What makes a better nanobody against a GntR family transcriptional regulator

Target, a GntR family transcriptional regulator from Erysipelotrichaceae (possibly one domain of it): MFSIKTQSRIPIFEQLKKQILEYISAGVLHGDDQLPSVRMLASSLGINPNTVAKAYQELEAKHIIYKVQGKGCFICPDHIDVLIREEKLSQFDDCVRDMKRHSIAADELEGRIRRIYREEDQHA

Starting nanobody, numbered sequentially along the chain: EVQLVESGGGLVQAGGSLRLFCAASGFTLSDSDTAWLRQAPGKRREWVALINVGGATLYADSVKDRFTISRDNAKNTVSLQMNSLKPEDTAIYFCARILPGGKALWGQGTQVTVSS

Computed backbone of the complex, before any changes:
């Protein structure tokens, strides 16, 4: 399911993409599973259908999902782990570019990475 | 102990109804997304219904308009009302708590058998 933070700097369509990748990684969605329709997901979340469509179009461009005309969108079954990893790294790069635009130093980002990796050991 | 326990499964005739329950212990269900999935014999597990933190719901096309997911925060449960059941709905039904980092907590499952 898709939880949206309207006050986040992250655009809503990027949040949707991230959550779809999380569901695939968690084993809730698998290759060839059908995603909710654009209209159903938009209605459920109370957001513009064009925002959902943009998220799906971008996932399709990265070969994470595929479209079957008249039936909808489905999770690609081939090499999905590699494609998810590449998409997550691409999203990280975009975040870093944005932080660079706001004059956040690379050394600060490196320090935050190390701190966060230490915290993950505490959440077992 | 953190766990999910499904219940309410059984044998029912086609056209009948069942209500499944997913009870959480050791954590609050409303703090995360909850999904119902099912696994039919010889098939992989597939998603059926989802409810998010805010209460918004989604359904797979195969069960839309027949199944209803809901959450009872006071009882810390999620339920799945299944109406107009068909033999192809026969499966083990699982609830899952979706966690950050691409992880999930799974229940043990409850068997639903729909006879013709």
């Amino acid at each position: 399911m898709f939880s949206i933070k309207t006050q986040s700097r992250i655009p809503i369509f990027e949040q949707l993409k991230k959550q779809i990748l999380e569901y695939i990684s968690a084993g809730v969605l698998h290759g060839d599973d059908q995603l909710p329709s654009v209209r159903m997901l938009a209605s459920s979340l109370g957001i513009n259908p064009n925002t959902v469509a943009k998220a799906y179009q971008e996932l399709e461009a990265k070969h994470i999902i595929y479209k079957v005309q008249g039936k909808g969108c489905f999770i690609c079954p081939d090499h999905i782990d590699v494609l998810i990893r590449e998409e997550k790294l691409s999203q990280f790069d975009d975040c870093v570019r944005d932080m660079k635009r706001h004059s956040i130093a690379a050394d600060e980002l490196e320090g935050r990475i190390r701190r966060i990796y230490r915290e993950e050991d505490q959440h077992a | 102990e953190v766990q999910l326990v499904e219940s309410g499964g059984g044998l029912v005739q086609a056209g009948g109804s069942l209500r499944l329950f997913c009870a959480a212990s050791g954590f609050t269900l409303s703090d995360s997304d909850t999904a119902w999935l099912r696994q039919a014999p010889g098939k992989r597990r597939e998603w059926v219904a989802l409810i998010n933190v805010g209460g918004a719901t989604l359904y797979a096309d195969s069960v839309k308009d027949r199944f209803t997911i809901s959450r009872d925060n006071a009882k810390n449960t999620v339920s799945l009302q299944m109406n107009s059941l068909k033999p192809e709905d026969t499966a083990i039904y699982f609830c899952a708590r979706i966690l950050p980092g691409g992880k999930a907590l799974w229940g043990q499952g409850t068997q639903v058998t729909v006879s013709s």

All structures and outcomes described here are computed predictions, and none is an experimental measurement.

Mutant 1 has phenylalanine in place of the binder's Ala104, a CDR3 residue that only grazes the target's Ala26. The predicted effect is strongly negative, and no reliable bound arrangement emerges. There is probably too little room here for an aromatic ring.

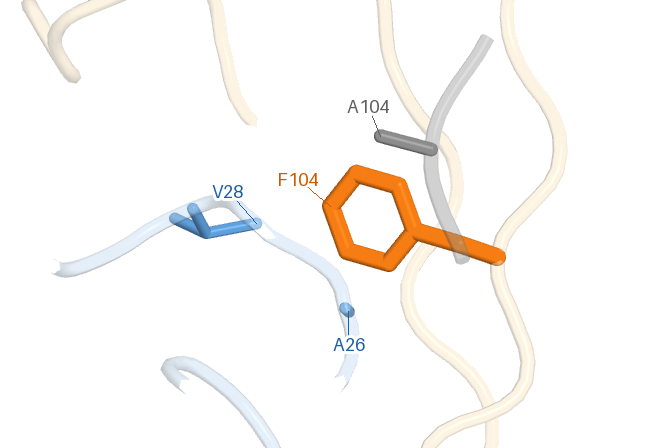
Phenylalanine in place of Ala104 near target Ala26 and Val28, with the old side chain gray, the new one orange and target residues blue. In every panel, a dashed line is a polar contact in that particular model; a bond that most other predictions lack is treated as absent in the text.

Mutant 2 puts leucine in place of both the binder's Asp33 (CDR1) and Asn52 (CDR2). Both touch the target's Met1; the aspartate also hydrogen-bonds to Ser3 and Tyr23, and the asparagine to the backbone of Phe2. The pair scores far below the starting design, and its placement on the target is uncertain. Leucine side chains cannot make those bonds, but this mutant does not show which substitution matters.

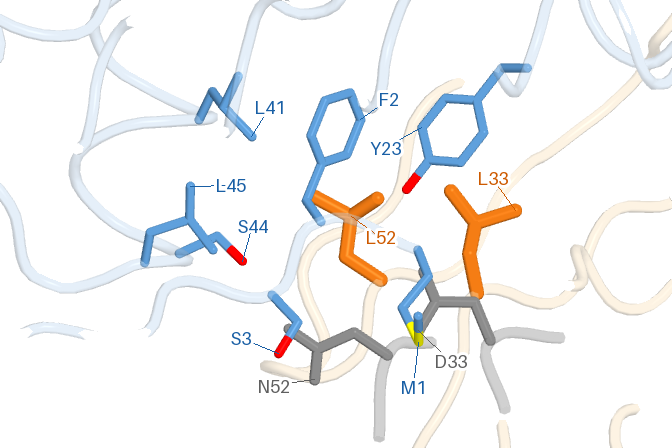
Leucines in place of Asp33 and Asn52, with target Met1, Phe2, Ser3 and Tyr23.

Mutant 3 combines arginine in place of Leu58 (CDR2) with asparagine in place of Gly102 (CDR3). The leucine rests on the target's Met1, Phe2, Pro36, Met40, Leu41 and Ser44, while the glycine backbone hydrogen-bonds to target Glu22 and Ala26. Together they are predicted to impair binding severely, leaving no dependable model of the complex. A charge on a greasy patch or crowding of the loop could each be responsible.

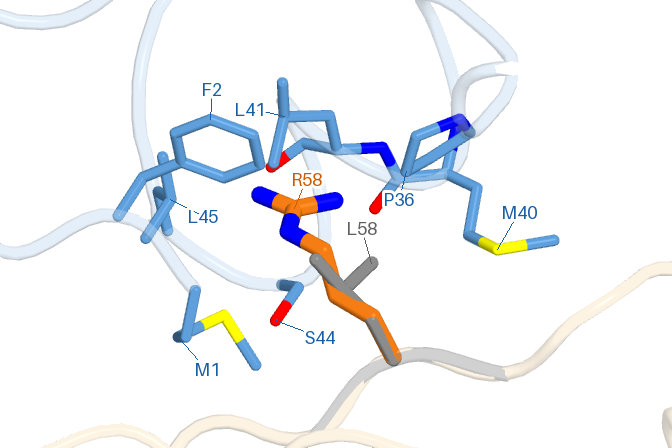
Arginine in place of Leu58, overlaid on the earlier design's pose, with target Phe2, Pro36, Met40 and Leu41.

Mutant 4 has tryptophan in place of Ile98, which lies in CDR3 against the target's Tyr23 and Val28. It scores below the starting design. Tryptophan keeps Tyr23 but loses Val28, and the binder's Gly101 and Gly102 lose their backbone bonds to target Glu22. The larger ring seems to nudge the loop out of position.

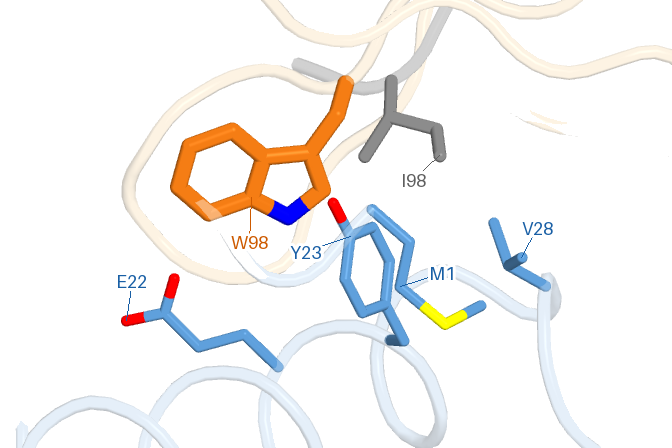
Tryptophan in place of Ile98, with target Glu22, Tyr23 and Val28.

Mutant 5 carries histidine in place of Leu58, on the target's patch around Pro36 and Leu41, and threonine in place of Gly101, whose backbone bonds to target Glu22. The predicted effect is large and negative, with no trustworthy binding pose. Histidine may be too polar for the patch, or branched threonine may strain CDR3; the two cannot be separated here.

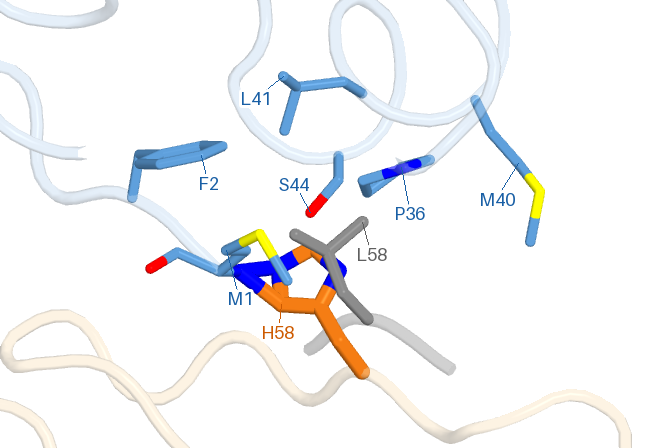
Histidine in place of Leu58, with target Phe2, Pro36, Met40 and Leu41.

Mutant 6 has leucine in place of Asn52 alone, the residue that touches target Met1 and bonds to the Phe2 backbone. It scores about level with the starting design and is not kept. Leucine now lies against Phe2, and the binder's Asp33 takes over the backbone bond, which may compensate. The result for mutant 2 therefore points to leucine at 33, or to the combination.

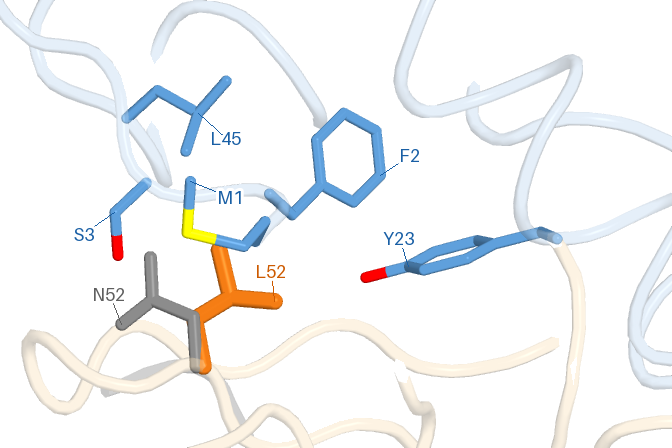
Leucine in place of Asn52, with target Met1, Phe2 and Ser3.

Mutant 7 places arginine in place of Gly101, the CDR3 residue bonded through its backbone to target Glu22. This is predicted to improve binding, and it becomes the best design so far. The backbone at 101 now bonds to both Glu22 and Lys88, although the binder gives up a bond to Ser3 and some packing on Met1. Arginine may help seat the loop between these two helical residues, but no salt bridge appears.

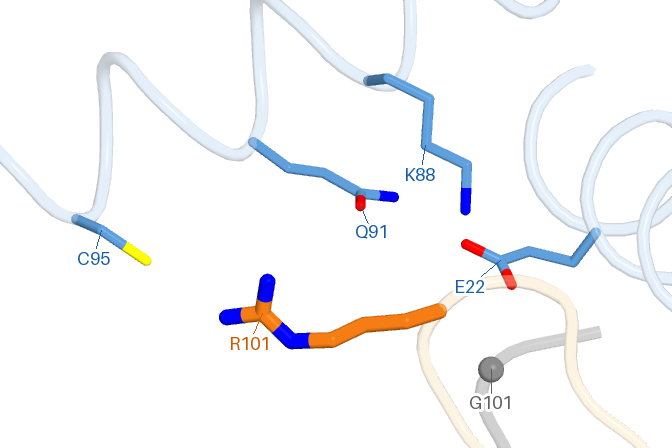
Arginine in place of Gly101, with target Glu22, Lys88 and Gln91.

Mutant 8 has serine in place of the new Arg101, with its backbone bonds to target Glu22 and Lys88. The mutant scores below the best design so far. Serine holds no lasting contact, and neighboring Gly102 also loses Glu22. Since even glycine bonded to Glu22, length is not the whole explanation; the residue at 101 probably influences the loop's shape.

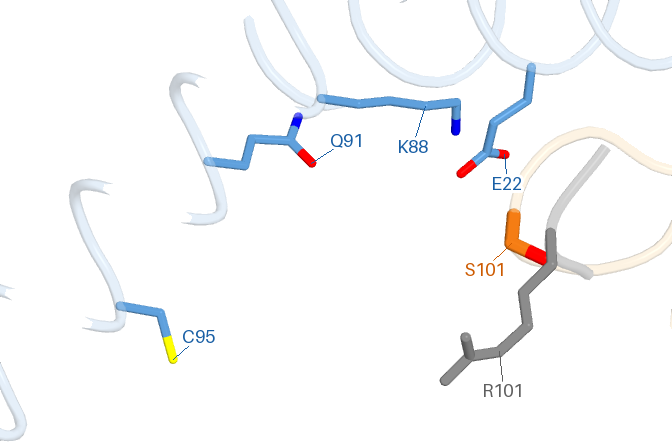
Serine in place of Arg101, with target Glu22, Lys88 and Gln91.

Mutant 9 introduces glutamate in place of Pro100, a CDR3 residue at the fringe of target Glu22. Predicted binding is essentially unchanged, so proline stays. Glutamate is just as marginal a contact, suggesting that this side chain contributes little to the interface.

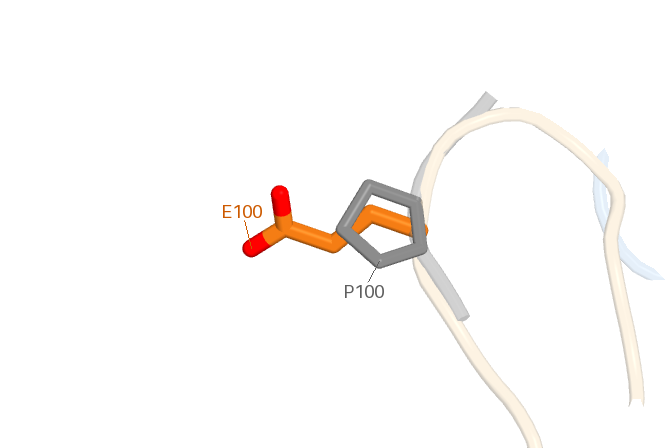
Glutamate in place of Pro100, with no target residue near enough to be drawn.

Mutant 10 has leucine in place of Gly102, whose backbone bonds to target Glu22 and Ala26. It is predicted to impair binding greatly. Leucine presses against Glu22, Ser25 and Lys88, but the backbone bonds of both 102 and Arg101 disappear. The added packing apparently cannot pay for the loss of the loop's close approach.

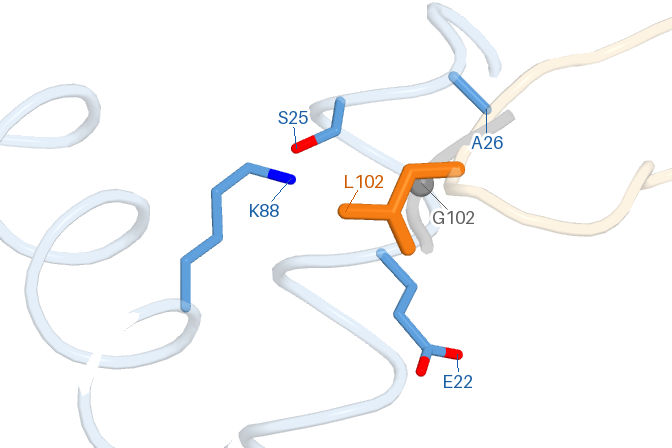
Leucine in place of Gly102, with target Glu22, Ser25, Ala26 and Lys88.

Mutant 11 puts proline in place of Ala104, which lightly brushes target Ala26. The result scores far below the best design so far. Proline makes firmer contact with Ala26, yet the binder's Arg101 loses both backbone bonds. Like phenylalanine, proline probably disturbs the loop, here through rigidity more than bulk.

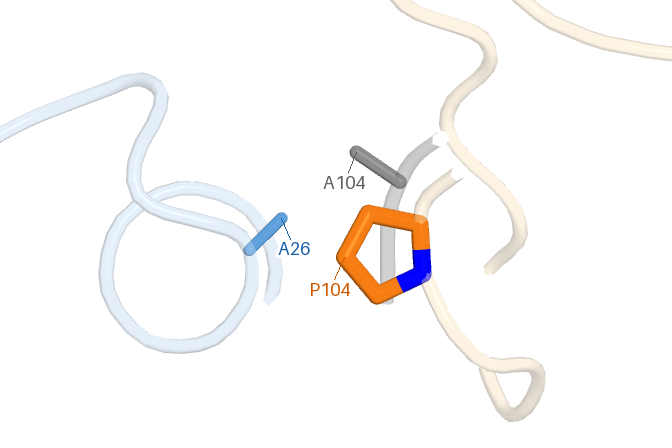
Proline in place of Ala104, with target Ala26.

Mutant 12 has serine in place of the binder's Asp33, which at this stage hydrogen-bonds to target Tyr23. The predicted effect is neutral, and aspartate is retained. Serine only skims Met1 and Tyr23, while the binder's Trp47, Leu50 and Leu58 gain contact with Met1. The Tyr23 bond thus seems dispensable, and its loss alone is unlikely to explain mutant 2.

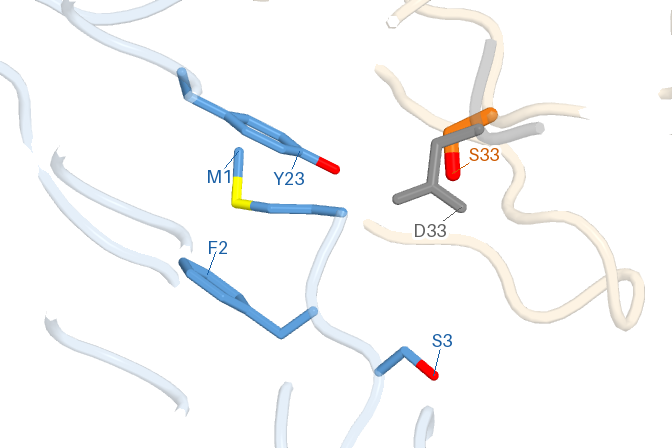
Serine in place of Asp33, with target Met1, Ser3 and Tyr23.

Mutant 13 has proline in place of Gly102, the backbone partner of target Glu22 and Ala26. Here the predicted effect is strongly negative. Proline makes no persistent contact, and Arg101 again loses its bonds. Lacking an amide hydrogen and restricted in its angles, proline is probably unable to copy the glycine backbone.

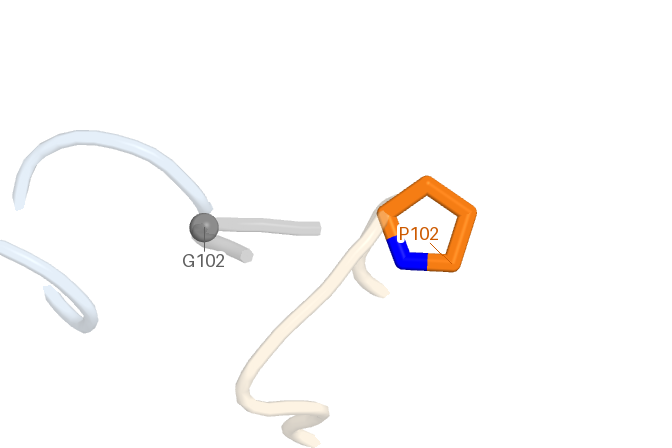
Proline in place of Gly102, with the old binder overlaid on the new pose and no target residue near enough to be drawn.

Mutant 14 makes two CDR2 substitutions, isoleucine in place of Leu50 and arginine in place of Tyr59. The leucine contacts target Tyr23, and the tyrosine scarcely reaches Met40. The pair scores above the best design so far, and both are carried forward. Ile50 touches Met1 as well as Tyr23, Leu58 regains Met1, and Arg59 stays peripheral. Better hydrophobic packing is a plausible reason, but neither substitution can be credited alone.

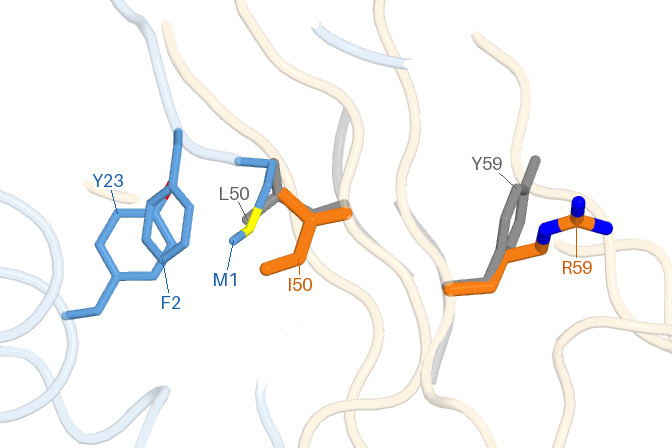
Isoleucine in place of Leu50 and arginine in place of Tyr59, with target Met1, Phe2 and Tyr23.

Mutant 15 has valine in place of Gly102, which still bonds to target Glu22 and Ala26. Valine is predicted to impair binding. It makes only glancing contact with Ala26, and Arg101 loses its bond to Lys88. The binder's Ala104 picks up a backbone bond to Ala26, which may soften the penalty for adding a side chain at 102.

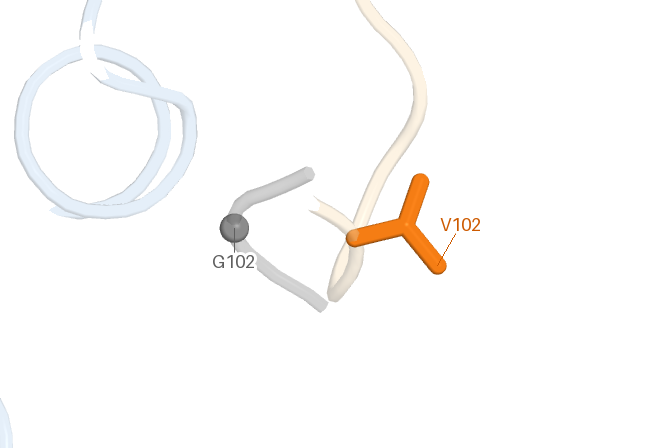
Valine in place of Gly102, with the old binder overlaid on the new pose and no target residue near enough to be drawn.

Mutant 16 returns to leucine in place of Gly102, the partner of target Glu22 and Ala26, now alongside Ile50 and Arg59. It scores far below the best design so far. Once more leucine meets Glu22, Ser25 and Lys88 at the cost of the backbone bonds of 101 and 102. The CDR2 substitutions evidently do not relieve this constraint on CDR3.

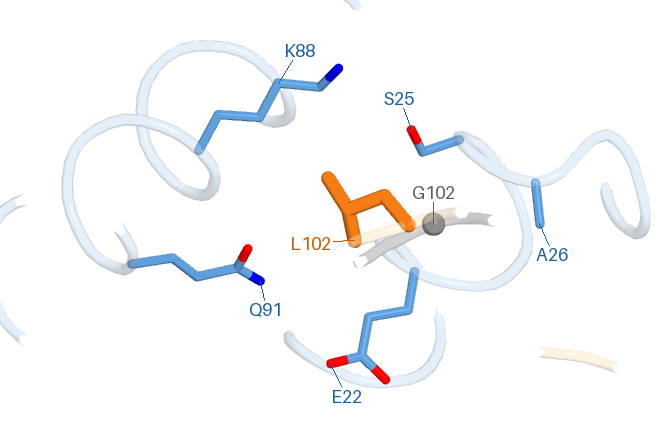
Leucine in place of Gly102, with target Glu22, Ser25, Ala26 and Lys88.

Mutant 17 has phenylalanine in place of Leu58, which currently touches target Met1, Pro36, Met40, Leu41 and Ser44. The predicted effect is positive, making this the best design so far. The ring keeps Pro36, Leu41 and Ser44, and exchanges the two methionines for Phe2 and Leu45. A broader nonpolar side chain probably fills this patch more completely.

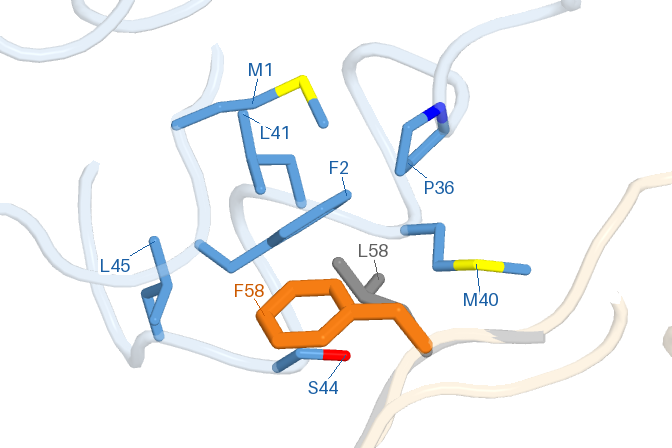
Phenylalanine in place of Leu58, with target Phe2, Pro36, Leu41, Ser44 and Leu45.

Mutant 18 puts lysine in place of Phe58, which sits among target Phe2, Pro36, Leu41, Ser44 and Leu45. It is predicted to impair binding sharply, and the binder can no longer be placed with confidence. Burying a charge among these mostly nonpolar residues is likely costly. That reading also fits mutant 3, and the polar histidine of mutant 5 may meet a similar problem.

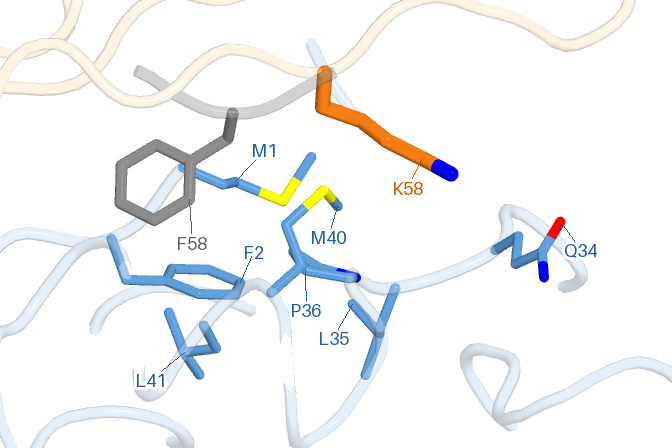
Lysine in place of Phe58, with target Phe2, Pro36, Met40 and Leu41.

The best design overall is mutant 17, carrying Ile50, Phe58, Arg59 and Arg101. It scores far above the starting design, and its interface is predicted with confidence.

Final sequence: EVQLVESGGGLVQAGGSLRLFCAASGFTLSDSDTAWLRQAPGKRREWVAIINVGGATFRADSVKDRFTISRDNAKNTVSLQMNSLKPEDTAIYFCARILPRGKALWGQGTQVTVSS

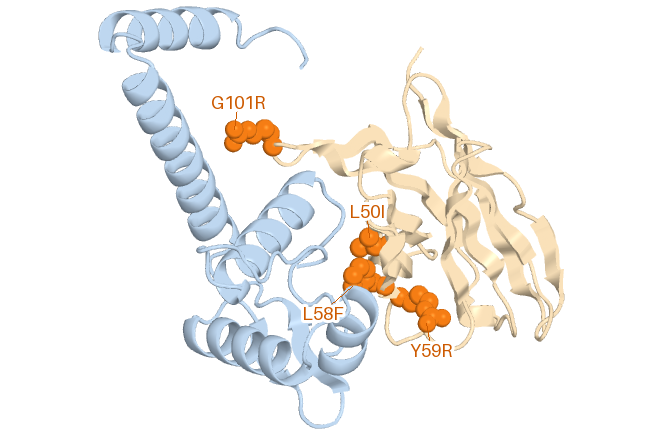
The whole final complex, with the target pale blue, the binder pale orange and the side chains that differ from the start as orange spheres.

Against this target, the predictions favor a large nonpolar side chain at binder position 58, facing target Phe2, Pro36, Leu41 and Leu45. Phenylalanine does best among those tried, and charged or polar residues are best avoided. Around target Tyr23 they favor medium aliphatic side chains: isoleucine over tryptophan at 98, and isoleucine at 50, though that was tested only together with Arg59.

They also favor a CDR3 whose backbone reaches target Glu22, Ala26 and Lys88. That means arginine at 101, glycine at 102 and a small alanine at 104; avoid bulk or proline at the last two, even where it adds contacts. Binder positions 33, 52 and 100 each tolerate a substitution without predicted gain, though leucines at both 33 and 52 are disfavored.

The framework supplies much of the remaining modelled interface. The binder's Leu37, Trp47 and Trp106 cover the target loop around Val28 and Leu29, and its Arg44 forms a salt bridge with the target's Asp33. These positions were never varied, so their individual importance is untested.